# A minibinder for a DsbD N-terminal domain

Let's begin with the surface that the binder covered. It comprised a short helix with exposed hydrophobic side chains, a glycine-rich loop, parts of several strands, and an acidic loop ending in two prolines. It belonged to our target, a Sphingobacteriales protein containing the N-terminal domain of the thiol:disulfide interchange protein DsbD.

The target sequence: MSDVVIWGFSTNKIGDKTYEVHFTPVVQSPWHIYSQTSPEGGALPTSISFNKNPLAVIDGNPKEVGKIVSKYEDVFGVTVKYFDGKADFVQTVKVRSNVKTNISGSIEFMICNDEECLPPQTVSFNIPLQ

The starting design, an 81-residue minibinder: GKRRYKRFFRAFKRFVDRLEEEGIEDPEEIRRLVEEFLREFRRRNPDQSEVVDEFKRLIEESEFTIRNLNADLFIFYKALQ

Co-folded model of the target and the binder:
């Protein structure tokens, strides 16, 4: 029972009351995970959702770091986008005060290789901002 | 394999795209429309009844949303030999 993907979570403070939160999927070769910008209608794009926290503001959408491969899926009429190798999803978060707090939520994603896909998966996170 | 059933996959994808374009989001309404589509497609394409029946099994436990239908169709296509 090996996991094809293992998510890593880390934070770093980049300014006053401002953090970067890293969501880092470690995906076994030859599997790949899809960009947040991959169109609906093919494989499921990665989606990161945050639970409400009145002490924290989710500033914009997560940025993507990694090499994107585009592949046209003619049967589906869409061009899917997935990462070749390492990927990182980076969310800027601003806190309203110096009181220590966490961010929590879930990531929904899908992983495929050239021959098969696993069903969509969801992982939960609860990450301290420190 | 996959080649024989491309007509089904293209037809179902277009059907789902139409649901999205028409703004149909109620899972119960989507379920009814999907069942009607699959029944009619099967009737008109008896040589593809196997792929229709297997897809019906795949989606039986899913919530009927545009998002889930797209994902299930993609998973199913990749799984065919």
């Amino acid at each position: 029972m090996s996991d094809v993907v293992i998510w890593g979570f880390s934070t770093n403070k980049i300014g006053d009351k401002t953090y970067e939160v890293h969501f880092t999927p470690v995906v076994q070769s030859p599997w790949h995970i899809y960009s947040q910008t991959s169109p609906e209608g093919g494989a499921l794009p990665t989606s990161i959702s945050f639970n409400k926290n009145p002490l924290a503001v989710i500033d914009g959408n997560p940025k993507e770091v990694g090499k994107i491969v585009s592949k046209y899926e003619d049967v589906f009429g869409v061009t899917v986008k997935y990462f070749d190798g390492k990927a990182d999803f980076v969310q800027t978060v601003k806190v309203r005060s110096n009181v220590k707090t966490n961010i929590s939520g879930s990531i929904e994603f899908m992983i495929c290789n050239d021959e098969e896909c696993l069903p969509p998966q969801t992982v939960s996170f609860n990450i301290p901002l420190q | 394999g996959k080649r024989r059933y491309k007509r089904f996959f293209r037809a179902f994808k277009r059907f789902v795209d139409r649901l999205e374009e028409e703004g149909i989001e109620d899972p119960e309404e989507i379920r009814r429309l999907v069942e009607e589509f699959l029944r009619e497609f099967r009737r008109r394409n008896p040589d593809q009844s196997e792929v229709v029946d297997e897809f019906k099994r795949l989606i039986e436990e899913s919530e009927f949303t545009i998002r889930n239908l797209n994902a299930d169709l993609f998973i199913f296509y990749k799984a065919l030999q």

Every structure and every change in binding you will meet here was computed, not measured. The binder met the target through helices 1 and 4. Each mutant was built on the best design so far, which I'll call the incumbent, and compared with it.

## Where helices 1 and 4 met the target

The first mutant, F to Y at position 9 with L to F at position 73, was predicted to leave the binder less able to bind. The binder's F9, on helix 1, had rested on the target's V75, and its L73, on helix 4, on the target's F76. An added hydroxyl or extra bulk may have disturbed this greasy patch, but no reliable pose emerged to tell us.

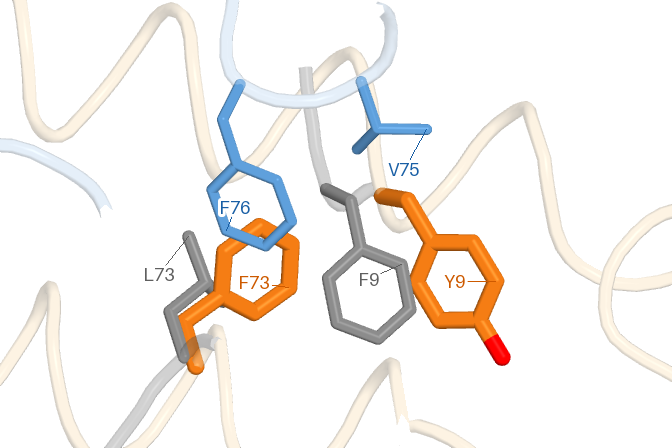
L to F at 73 and F to Y at 9 beside the target's V75 and F76, with old side chains gray, new ones orange and target residues blue. Only one of the repeated predictions is pictured each time, with dashes for its possible hydrogen bonds; only those that persist from model to model count as bonds in the text.

Once S to A at position 49 and R to K at position 67 were introduced, the modelled binder was neither tighter nor weaker. Position 49, on helix 3, made no lasting contact either way. On helix 4, lysine kept arginine's salt bridge to the target's E108 and its contact with L44, so either positive side chain seemed to serve. The starting design stayed.

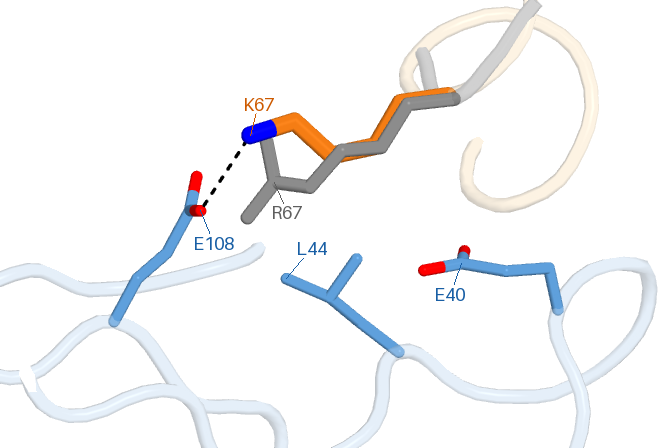
R to K at 67, with the target's E40, L44 and E108.

As for F to L at position 9, K to M at 13 and R to W at 67, the binder was expected to bind far worse. The original residues had touched the target's V75, G41, F76 and L44, and tryptophan could not replace the salt bridge to E108. With the complex uncertain, I couldn't apportion blame.

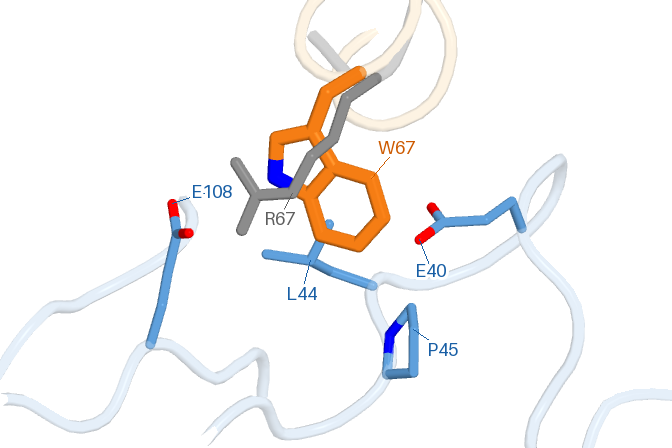
R to W at 67, laid onto the earlier design's pose, with the target's L44 and E108.

The computed outcome of F to I at position 74 with K to E at 78 was a large loss. The binder's F74 had filled a pocket lined by the target's G42, A43, E73, F76, C112 and C117, while its K78 hydrogen-bonded to the backbone of the target's N113. No dependable pose remained. Plausibly, isoleucine underfilled the pocket, and the acidic loop repelled glutamate.

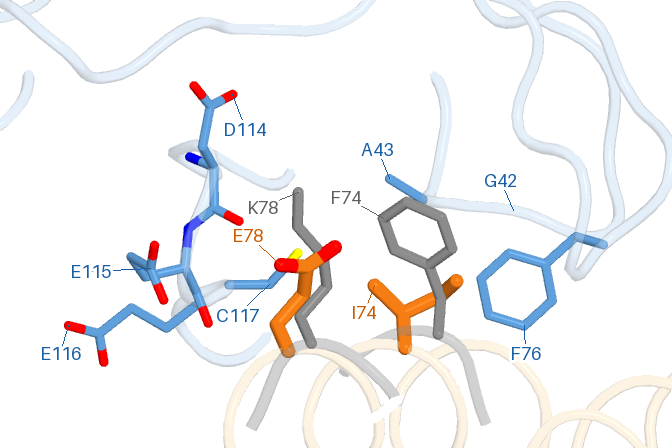
F to I at 74 and K to E at 78, with the target's G42, A43, F76 and D114 to C117.

## Around the rim

Following E to K at position 20 and R to K at 67, the complex showed improved binding in the prediction. On helix 1, the binder's E20 had lacked a steady partner, whereas K20 formed a salt bridge with the target's E40. The binder's K67 again paired with the target's E108. The new bridge was a tempting explanation, though it wasn't tested alone. Both lysines entered the new incumbent.

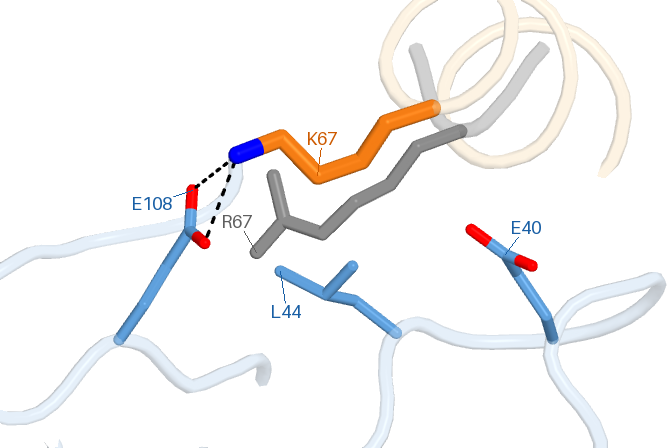
R to K at 67 near the target's E40, L44 and E108.

Our model suggested that Q to L at position 48 with L to N at 73 greatly hindered recognition. The binder's Q48 lay in a loop without regular target contact, but its L73 had covered the target's F76. Polar asparagine, also a poor helix former, was my suspect, although the mutant couldn't be placed with confidence.

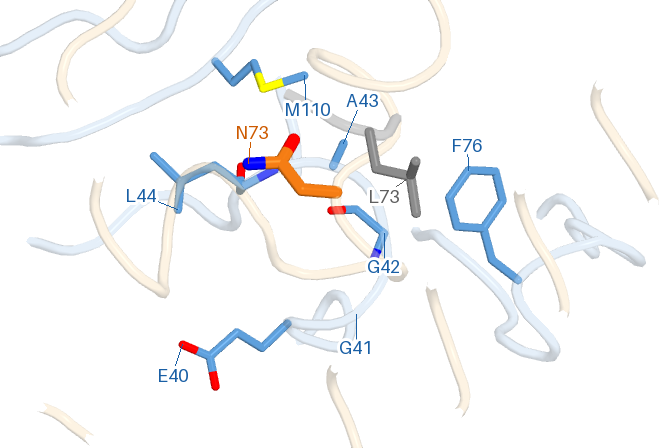
L to N at 73, laid onto the earlier design's pose, with the target's E40 to L44, F76 and M110.

The mutant with K to E at position 20 and A to S at 79 was thought to be about as able to bind as the incumbent. The bridge to the target's E40 vanished, while serine, like alanine, only grazed the target's E115. That should make us cautious about crediting the bridge. The incumbent kept K20 and A79.

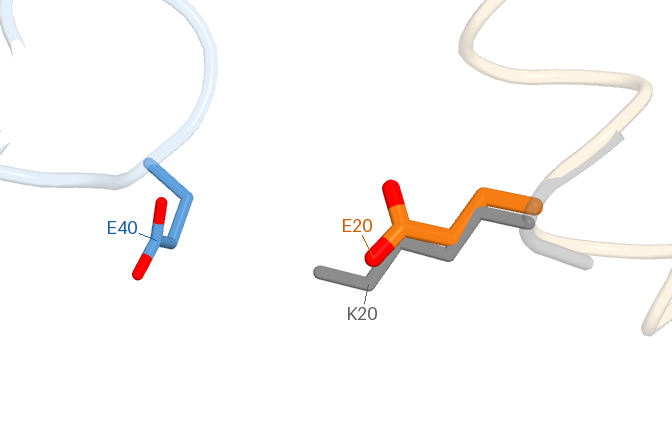
K to E at 20, with the target's E40.

Once N to L at position 68 was introduced, the binder became tighter in the model. Asparagine, on helix 4, had made no steady contact, and leucine just brushed the target's P120. So light a touch hardly explained the gain; leucine's greater liking for helices may have contributed. L68 was carried forward.

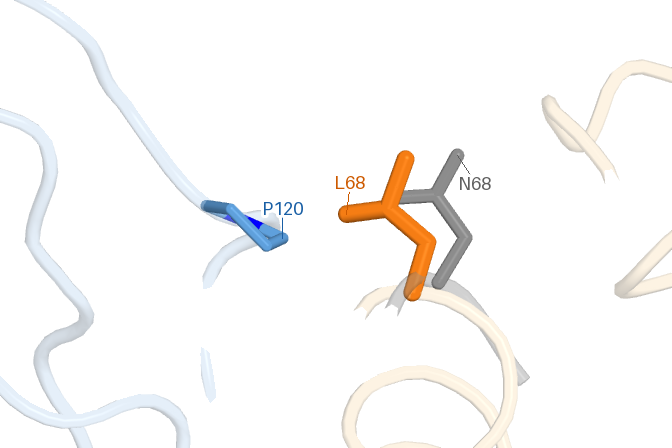
N to L at 68, with the target's P120.

## The middle of helix 4

As for F to L at position 74, the binder ended up binding worse by our prediction. Leucine still reached the target's G42, A43, F76 and C117, but lost E73 and C112. The binder's A71 and I75 gained contacts, while its K6 lost a salt bridge to the target's D74 and its R10 left the target's V75. I inferred that a smaller anchor let the binder shift.

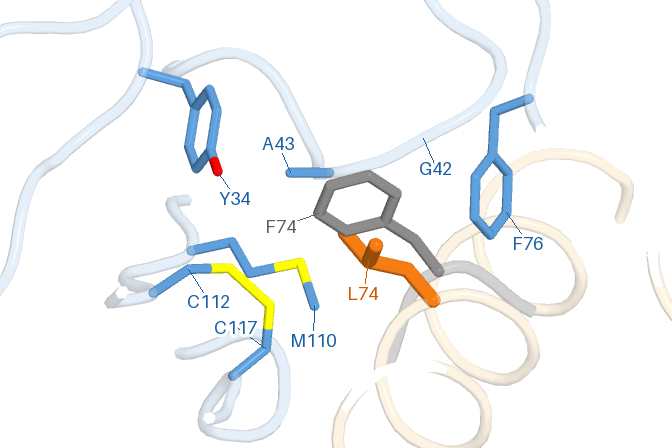
F to L at 74 among the target's G42, A43, F76, C112 and C117.

For L to Q at position 73, Y to F at 77 and A to V at 79, the predicted outcome was a heavy loss. The binder's L73 and Y77 had both lain against the target's F76, with Y77 also covering V75, and its A79 had skimmed the target's E115. Added polarity, a missing hydroxyl or a branched residue in the helix could each have mattered; no trustworthy structure resulted.

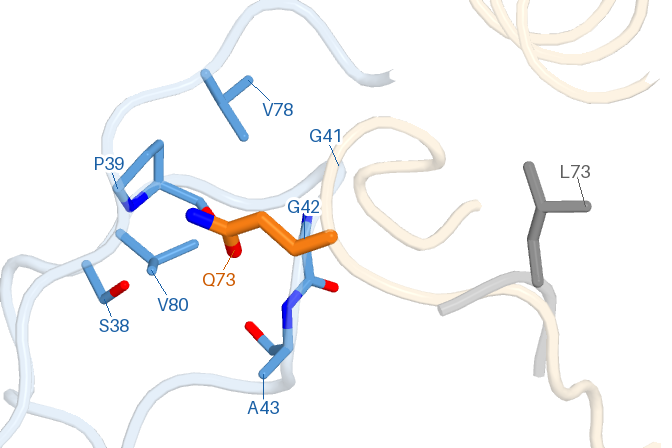
L to Q at 73, laid onto the earlier design's pose, with target residues including G41, G42, A43 and V78.

Following N to Y at position 70, the modelled complex showed improved binding. Asparagine had only skirted the target's E40, G41 and G42; tyrosine lay against E40 and G41. The binder's K20 also settled against the target's E40, and its I75 against C117. Glycine leaves backbone exposed, which probably suited a flat ring. This mutant became the incumbent.

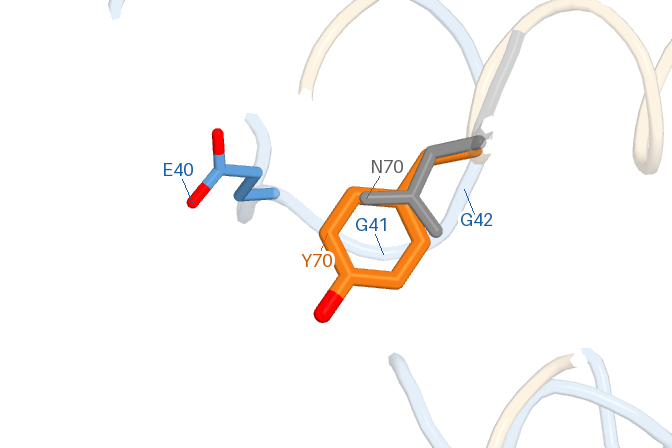
N to Y at 70, with the target's E40, G41 and G42.

Our model suggested that A to G at position 71 severely hindered recognition. Alanine had lightly touched the target's G42, L44, M110 and P120. Glycine lost L44 and P120, though the binder's F9 gained the target's F76. Why such a cost for one methyl group? Perhaps it filled a small hollow, and glycine also loosened the helix.

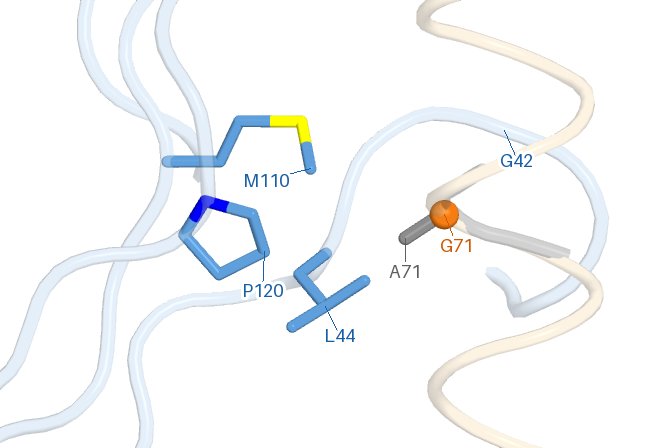
A to G at 71, with the target's G42, L44, M110 and P120.

## From helix 2 to the acidic loop

The mutant with E to R at position 36 was predicted to be just as able to bind. Neither side chain, out on helix 2, held any target contact, which presumably made the charge reversal harmless. The incumbent stood.

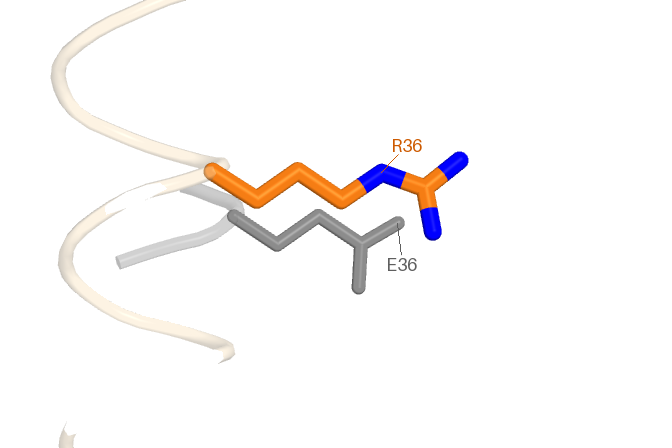
E to R at 36, with no target residue near enough to draw.

Once F to V at position 9 and A to G at 71 were introduced, the binder was expected to be far weaker. No convincing pose was found. Glycine alone had already been very costly, so this said little about shrinking the side chain that covered the target's V75.

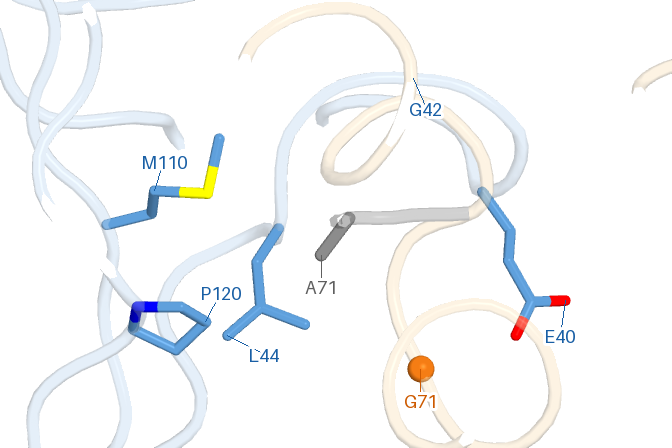
A to G at 71, laid onto the earlier design's pose, with the target's G42, L44, M110 and P120.

As for A to Y at position 79, the modelled binder bound about as well as before. Alanine's faint contact with the target's E115 disappeared, and tyrosine found no stable replacement. Bulk alone apparently offered nothing here, and alanine stayed.

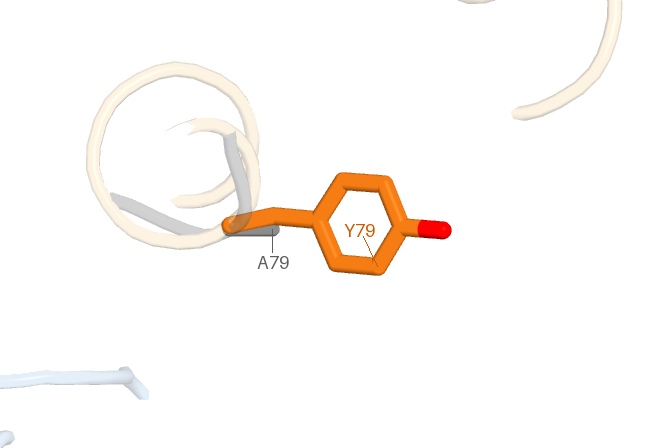
A to Y at 79, with no target residue close enough to show.

The computed outcome of D to Y at position 72, L to A at 73 and A to N at 79 was an improvement. Where aspartate had had no partner, the binder's Y72 met the target's P120, a favorable pairing of rings. Its A73 kept only a slight touch on the target's F76, and its N79 lay against the target's E116 and hydrogen-bonded to the backbone of C117.

Nearby, the binder's A71 gained the target's L44 and its I75 gained P119 and P120, while its K78 released the target's N113 and E116. No single change could claim the credit, and all three passed into the incumbent.

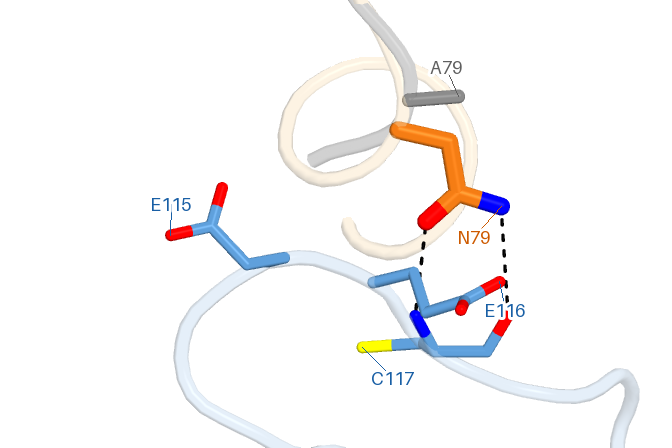
A to N at 79, with the target's E115, E116 and C117.

## The pocket and the target's short helix

Following F to D at position 9, A to I at 73 and F to R at 74, predicted binding was badly impaired. Aspartate gave up position 9's contact with the target's F76, although isoleucine pressed against that ring. Arginine hydrogen-bonded to the target's Y34 and formed a salt bridge with E73, but lost G42, V80 and M110. The binder's K6 and R10 also left the target's V75. The new polar bonds seemingly couldn't repay the lost hydrophobic contact.

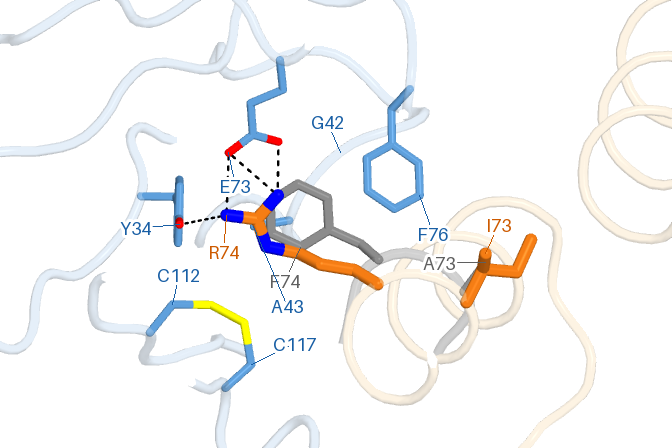
F to R at 74 and A to I at 73, with target residues including Y34, E73 and F76.

Our model suggested that R to L at position 10 with F to L at 74 strongly hindered recognition. On helix 1, the binder's R10 had paired with the target's D74 and leaned on V75; leucine did neither. In the pocket, L74 retained only the target's A43, F76 and C117. Despite contacts gained along helix 4, the binder's K6 and K13 lost their hold on the target's V75, G41 and F76. Both changes may have weakened helix 1's seating.

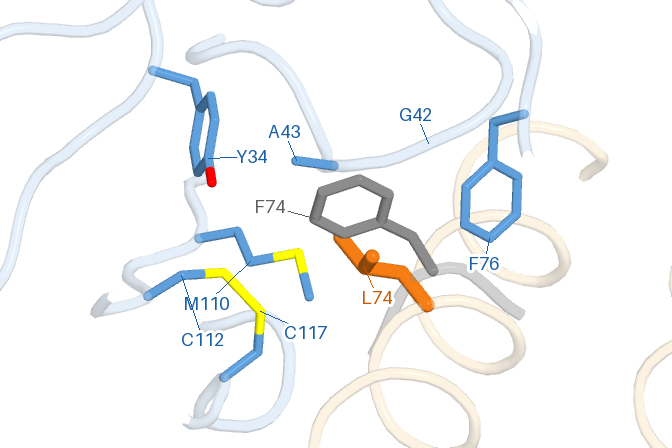
F to L at 74, with target residues including G42, A43, F76, M110 and C117.

## The whole interface

The best design therefore carried K20, K67, L68, Y70, Y72, A73 and N79. It had a confidently modelled interface and was predicted to bind far better than the starting design.

Its sequence: GKRRYKRFFRAFKRFVDRLKEEGIEDPEEIRRLVEEFLREFRRRNPDQSEVVDEFKRLIEESEFTIKLLYAYAFIFYKNLQ

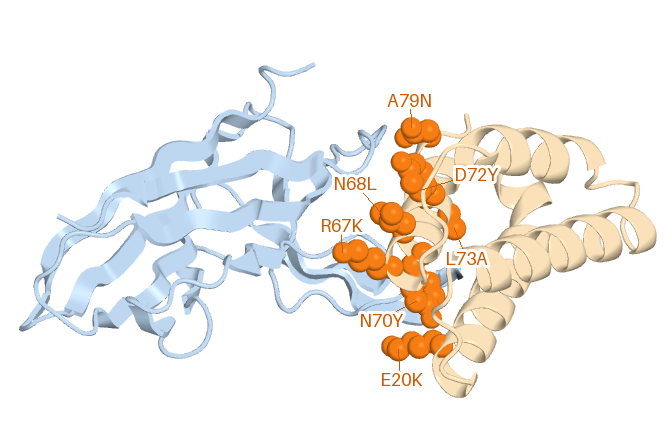
The final complex, with the target pale blue, the binder pale orange and side chains differing from the start as orange spheres.

So what did this target want? On helix 4, the predictions favored phenylalanine in the pocket at binder position 74, alanine at 71, leucine at 68, and tyrosine at 70 over the target's glycine loop. The binder's I75 covered the target's M110, C117 and prolines. Y72, A73 and N79 were favored as a set.

Around the target's V75 and F76, the favored design kept the binder's F9, R10, K13 and Y77, though none was tested alone. It also placed positive binder side chains at 10, 20, 67 and 78, opposite the target's D74, E40, E108 and E73 respectively, with the value of K20 left uncertain.

The predictions argued most clearly against glycine at binder position 71 and a smaller side chain at 74. Less directly, since other changes came along, they discouraged a charge at 74, polar residues at 73, an acid at 78 and replacing F9.